# Nanobody variants against a Flavobacteriales four helix bundle protein

Target, the four helix bundle protein (possibly one domain of it): MRFTSKSDLLLPLHHIQRAIHAFFAEVNEQALQLIMHHPECEAEAQRIVRKSNSLLRQHIGTFKSTLWQTNTDSAALKKLCNDAQTDSLKLLRRIQQAAANPEAFAAARPTNKKA

Starting nanobody, numbered sequentially along the chain: DVQLQESGGGSVQAGGSLTLSCTASGLISQIYFMGWYRQAPGKERELIATIRRRGTTNYKDSVQGRFIITRDNTGDNTKSTVTLQMNRLKPEDTAVYYCNTVDRQTFRRTWGQGTRVTVSS

Computed backbone of the complex, before any changes:
């Protein structure tokens, strides 16, 4: 490997930070789709988005603090990216589950009785 | 924050047409979509039509082919106006119609005050 300094890592690091943002941007887009198509899932979608935004801040914070350590290598950066992706995939599965059974989110509300 | 102004409701006989309008003002750059919900007496609000900022539309099956949502892309960039052309109206379309937006950053909804549509047989 010819890259041995942190300055040689700046372009790949920029791409890693973009990837982390993209993982949670996809979660948020799919949550908006859930709101659009299944109004009964609105509260669940909003909970997912709040968690997504919290996780993004946590992962970006961890990424930045790792960059300031003297022993940062490519394996550590790959793990940071993979951890963020794993969290985003959990939220995407949660969205998929809500979309597949939206009636479950209407069942906790007051019933509308037929006239 | 976004403010919504609705207009265009009223009474019409079955088979008739109405056009609803909704103008958003304020922080409109964050709007993900604008759309229309309706609430019939004794029922929950339901989404019937949306238009996203890039122009993609979606319709509930019960209005597909009869209702057309469009956005005015011209004029004042401090406002965003959508219209809902409602054709071949049925008594089942009787409801209060609500314009609605969702902010793409906060995911918070803003509702209009509602406009009444009555379709008599």

The structures and binding effects described here are computed predictions, not measurements.

## R52N, F107L and R109K

The starting design is the first reference. Its R52 (CDR2) forms a salt bridge with target E29 and touches M36, while R109 (CDR3) pairs with target E42. F107 (CDR3) lies against target N28, A31, L32, I35 and V49, its backbone hydrogen-bonded to Q46.

Seemingly, this variant's predicted affinity is lower than the reference's. No reliable pose emerges, perhaps because three contact sites are disturbed together.

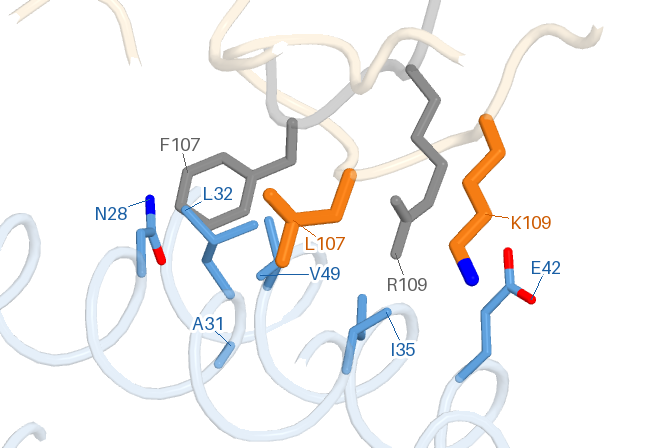
F107L and R109K near target L32, I35 and E42, with old side chains gray, new ones orange and target residues blue. The close-ups each come from a single predicted structure, whose polar contacts are dashed; a bond that most other predictions lack is treated as absent in the text.

## R52T and Q105V

R52 again gives up its bridge to target E29, while Q105 (CDR3) has no lasting target contact. With both changes in the sequence, predicted affinity is about unchanged, and the reference stays. T52 only grazes target M36 and V105 remains uninvolved, so the bridge appears dispensable.

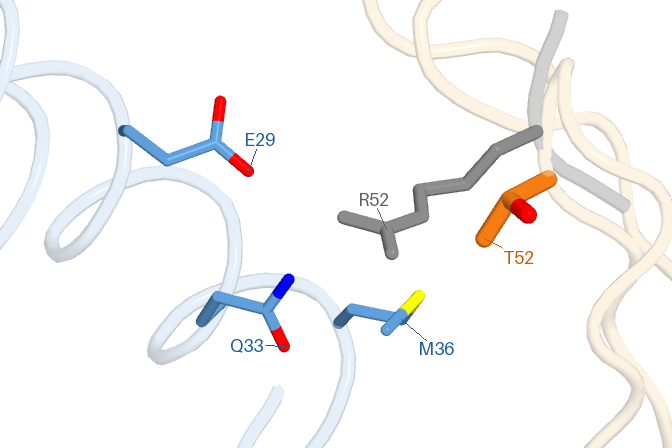
R52T near target E29, Q33 and M36.

## Y32L and F107W

Binder Y32 (CDR1) hydrogen-bonds to target E29 and rests against E29 and L32, while F107 covers the largely nonpolar patch around target I35.

Given these changes, the variant is expected to roughly equal the reference in binding. The leucine keeps only the target L32 contact, which binder F33 now shares. W107 preserves all the phenylalanine's contacts, suggesting room for a larger ring. Neither change is kept.

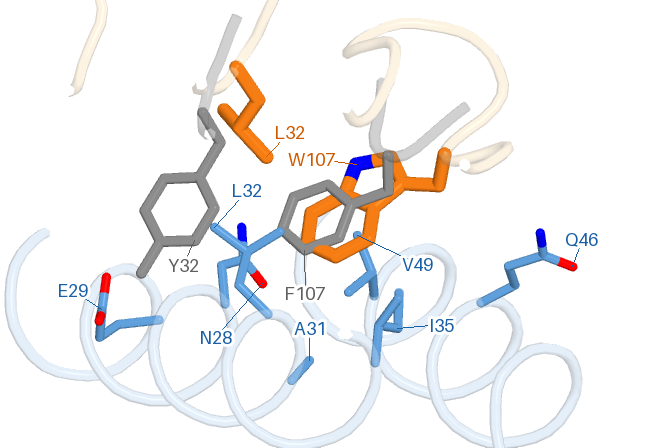
F107W and Y32L near target E29, L32, I35 and V49.

## Y32G, N58E and F107Y

The same two aromatics change, along with N58 (CDR2), which brushes target M36. Predicted affinity is about the same, so the reference stands.

G32 loses contact, but binder F33 and V102 reach target L32. E58 hydrogen-bonds to target H37, and Y107 retains most of the patch while hydrogen-bonding to the target N28 backbone. These gains may offset the lost tyrosine.

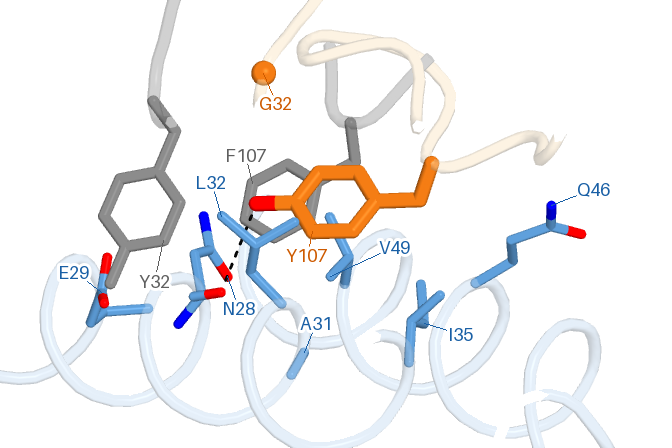
F107Y and Y32G near target N28, E29, L32 and I35.

## N58L, F107W and R109K

These changes affect the light contact with target M36, the ring on the nonpolar patch and the salt bridge to target E42. Once they are in place, affinity is predicted to fall, and no dependable pose is found. W107 was tolerated earlier, so suspicion falls on L58 or K109.

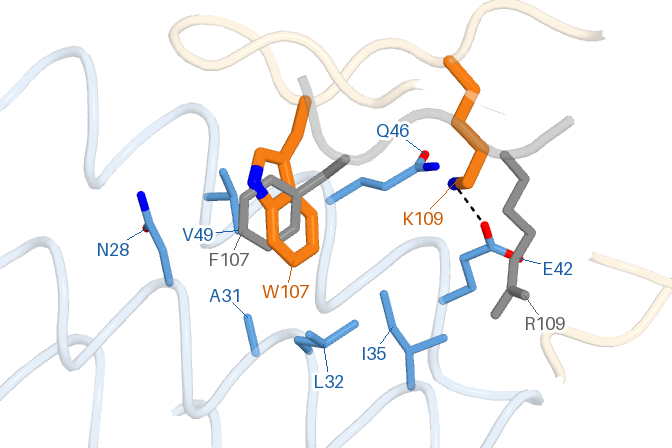
F107W and R109K near target L32, I35, E42 and V49.

## N58F, V102W and R109V

V102 (CDR3) sits against target I35, N58 skims M36 and R109 pairs with E42. The variant is expected to fall short of the reference in binding. Its placement is uncertain, so contacts offer no explanation, though a tryptophan could crowd the space beside target I35.

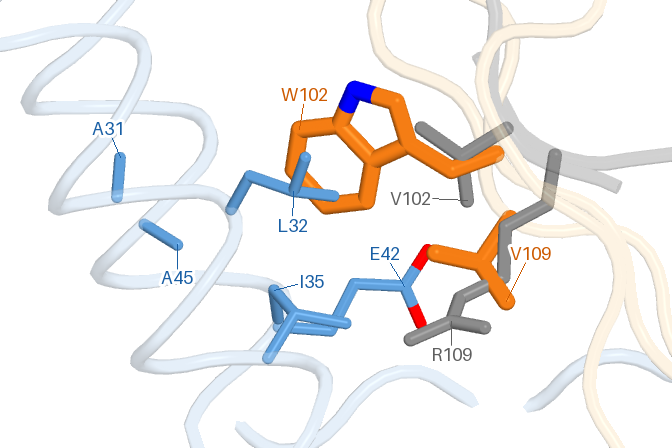
R109V and V102W near target L32, I35 and E42.

## F33S and R109S

F33 (CDR1) leans on target M36, and R109 holds the bridge to E42. Affinity is predicted to be far higher, and this variant becomes the reference.

S109 hydrogen-bonds to target E42 through both side chain and backbone. Binder S33, R52 and V102 now touch target L32, and framework W111 meets P39, although Y32 stops resting on E29. Smaller side chains may let the surfaces settle closer, but neither serine can be credited alone.

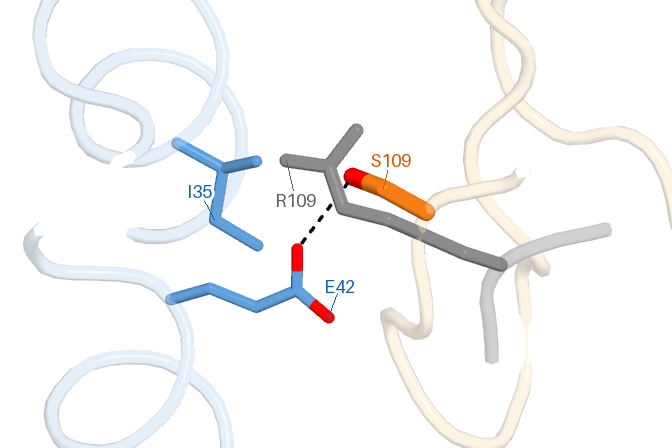
R109S near target I35 and E42.

## Y32V and R108Y

Binder Y32 now rests on target L32, and R108 (CDR3) only skirts E42 and Q46. With these changes, predicted affinity drops sharply, and the reference stays.

Both replacements make much the same contacts as before. Binder Y37 gains target P39, while F107 loses N28. These small shifts do not explain so large a drop.

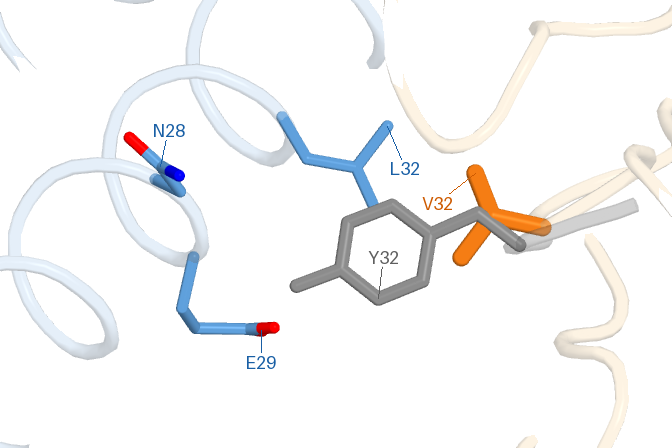
Y32V near target N28, E29 and L32.

## Y32D and T50H

Binder Y32 contacts target L32, and T50 (CDR2) contacts M36. Given this pair, the variant is expected to bind about as well as the reference, which is retained.

H50 keeps the M36 contact, while D32 hardly reaches target L32. Binder Y37 gains target P39, but S33 loses L32 and L47 loses H37. Position 32 apparently tolerates even an acid.

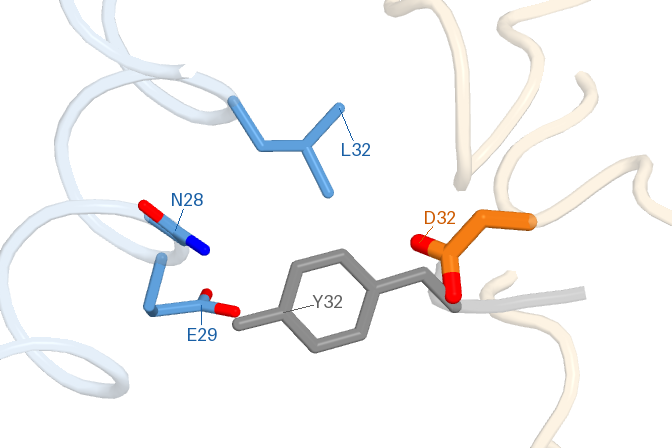
Y32D near target N28, E29 and L32.

## Y32N and F107I

Both binder rings that touch target L32 are replaced. The variant's predicted affinity is far below the reference's, and it is set aside.

N32 makes only glancing contact. I107 trades target N28 and A31 for A45, binder S33 and R52 lose target L32, and V102 loses I35. Since position 32 has tolerated glycine and aspartate, the likelier cause is that isoleucine covers the patch less well than a flat ring.

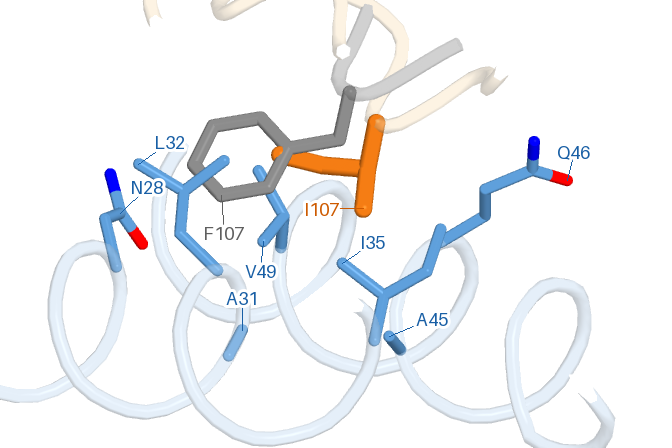
F107I near target N28, A31, L32, I35 and A45.

## I28V and Y32L

Binder I28 (CDR1) has no persistent target contact, while Y32 lies against target L32. Once both are changed, predicted affinity is much higher, making this the new reference.

V28 stays off the target, and the leucine keeps the tyrosine's contact. The contacts do not account for the gain, which might involve the shape of CDR1.

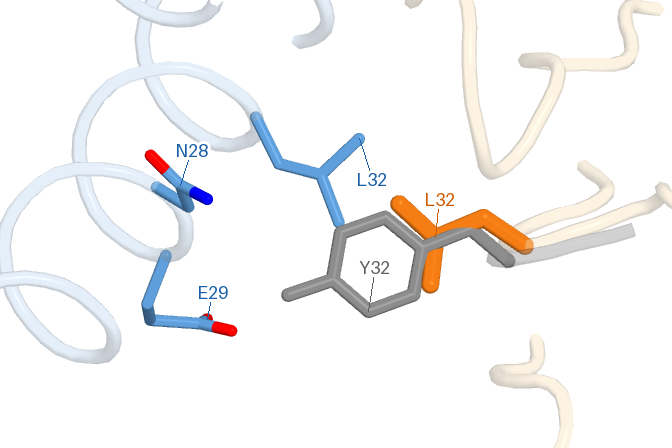
Y32L near target N28, E29 and L32.

## R108K and S109H

Binder R108 lightly touches target E42 and Q46, and S109 hydrogen-bonds twice to E42. The variant is expected to fall far short of the reference in binding and is not kept.

K108 lies against target E42, while H109 instead touches I35 and P39 and hydrogen-bonds to the I35 backbone. The bonds from position 109 to E42 disappear, as do binder F107's bond to Q46 and S33's contact with L32. Histidine may displace CDR3, though both variants that replace R108 fare badly, so that change may matter too.

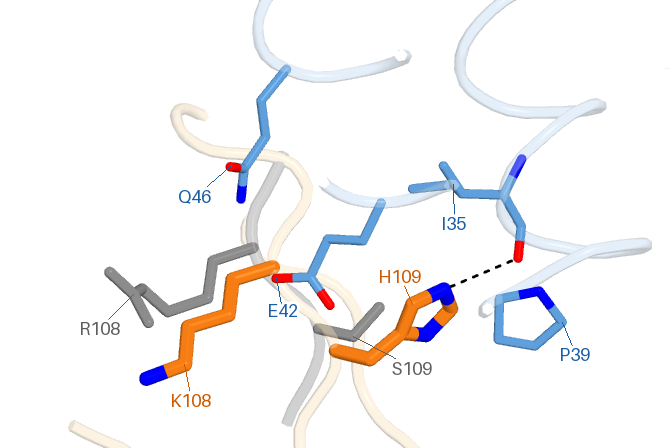
S109H and R108K near target I35, P39, E42 and Q46.

## L32Y, V102L and D103N

Binder L32 touches target L32, V102 touches target L32 and I35, and D103 (CDR3) has no stable contact. Predicted affinity is higher, and all three changes enter the reference.

The restored Y32 hydrogen-bonds to target E29 and Q33 and rests against E29 and L32. L102 extends its reach to target M36 and N103 grazes L32, while binder S33 and R52 lose target L32. Added hydrogen bonds and wider nonpolar coverage plausibly outweigh those losses.

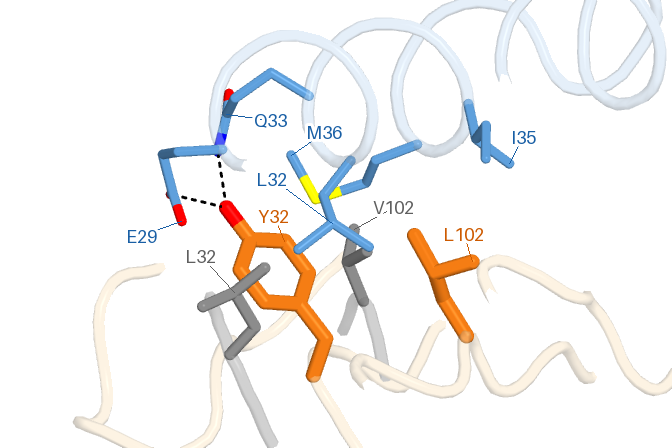
L32Y and V102L near target E29, L32, Q33, I35 and M36.

## R52L and N103D

Binder R52 bridges to target E29, and N103 brushes L32. With these changes, predicted affinity is essentially unchanged, and the reference remains.

L52 exchanges the bridge for contact with target M36, and D103 grazes L32 as the asparagine did. This suggests that D103N contributed little to the preceding gain.

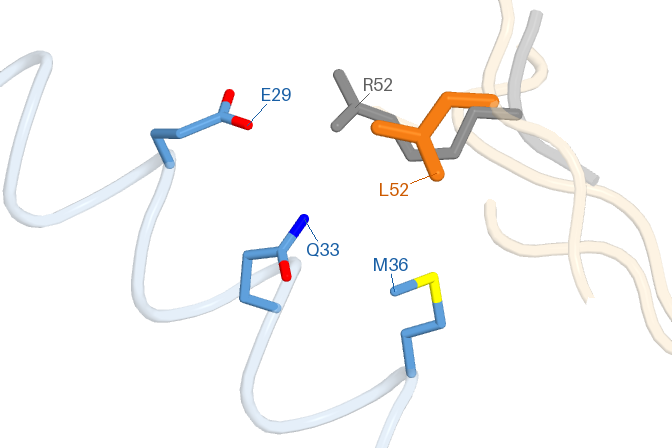
R52L near target E29, Q33 and M36.

## S33N and L102H

Binder S33 now contacts target M36, and L102 spans L32, I35 and M36. Given these changes, the variant is expected to bind far more weakly than the reference. No trustworthy pose results. A polar histidine probably suits those three nonpolar residues poorly, though N33 may share the blame.

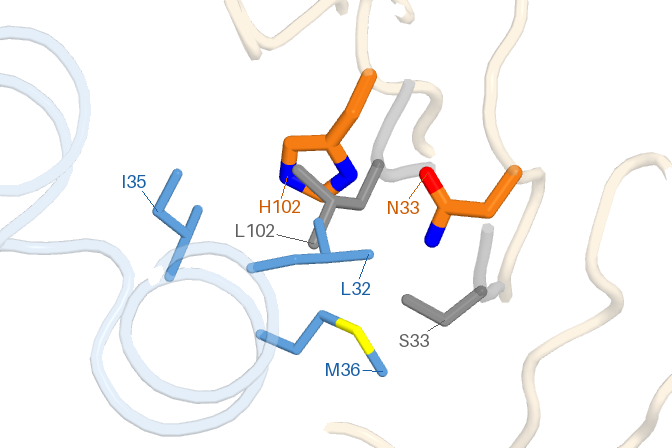
L102H and S33N near target L32, I35 and M36.

## S33Y and R52T

Binder S33 touches target M36, and R52 pairs with E29. Predicted affinity is lower, so the reference stays.

Y33 still meets target M36, but binder L102 loses it and T52 has no lasting contact. As R52T was tolerated before, the likelier cause is a ring at position 33 keeping L102 away from the methionine.

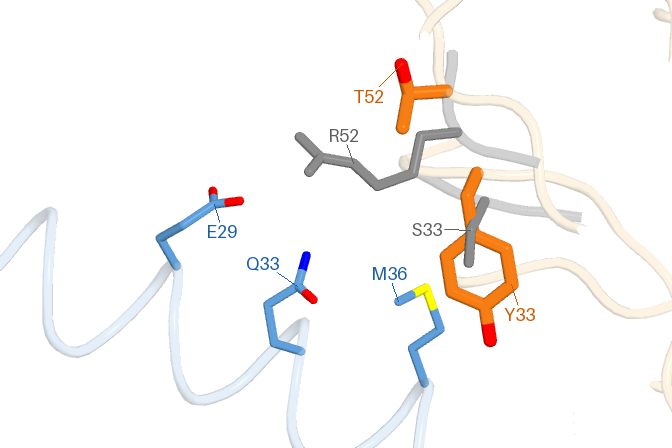
S33Y and R52T near target E29, Q33 and M36.

## The final design

The best design is the L32Y, V102L and D103N variant: DVQLQESGGGSVQAGGSLTLSCTASGLVSQIYSMGWYRQAPGKERELIATIRRRGTTNYKDSVQGRFIITRDNTGDNTKSTVTLQMNRLKPEDTAVYYCNTLNRQTFRSTWGQGTRVTVSS

It differs from the start by I28V, F33S, V102L, D103N and R109S. It is predicted to bind far better, with a confidently modelled interface.

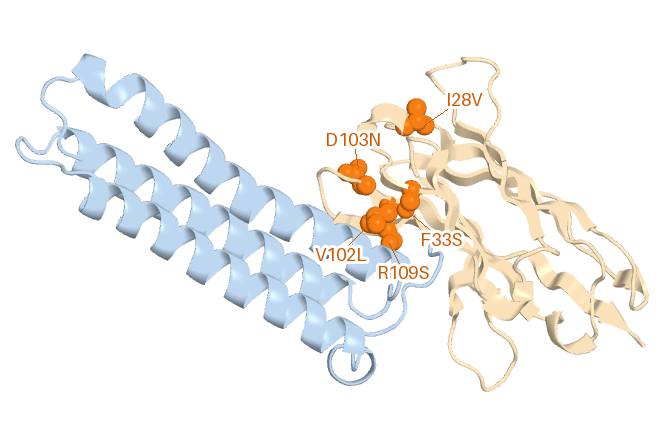
The final complex, target pale blue and binder pale orange, with side chains that differ from the start as orange spheres.

## What the target wants

The predictions favor covering the target's nonpolar helical surface at A31, L32, I35, M36 and V49. This calls for an aromatic ring at binder position 107 and a medium aliphatic side chain, such as leucine, at 102. Binder T50 adds contact with target M36, while framework Y37 and W111 meet P39, with Y37 also hydrogen-bonding to the M36 backbone.

Serines at binder positions 33 and 109 are favored as a pair, one beside target M36 and the other hydrogen-bonding to E42. Binder Y32 can hydrogen-bond to target E29 and Q33, but that position accepts other residues, and R52's salt bridge to E29 appears optional.

The predictions argue against aliphatic residues at binder position 107, tryptophan or histidine at 102, anything larger than serine at 33 or 109, and replacing R108. Each was tested only alongside other changes, so these cautions remain inferences.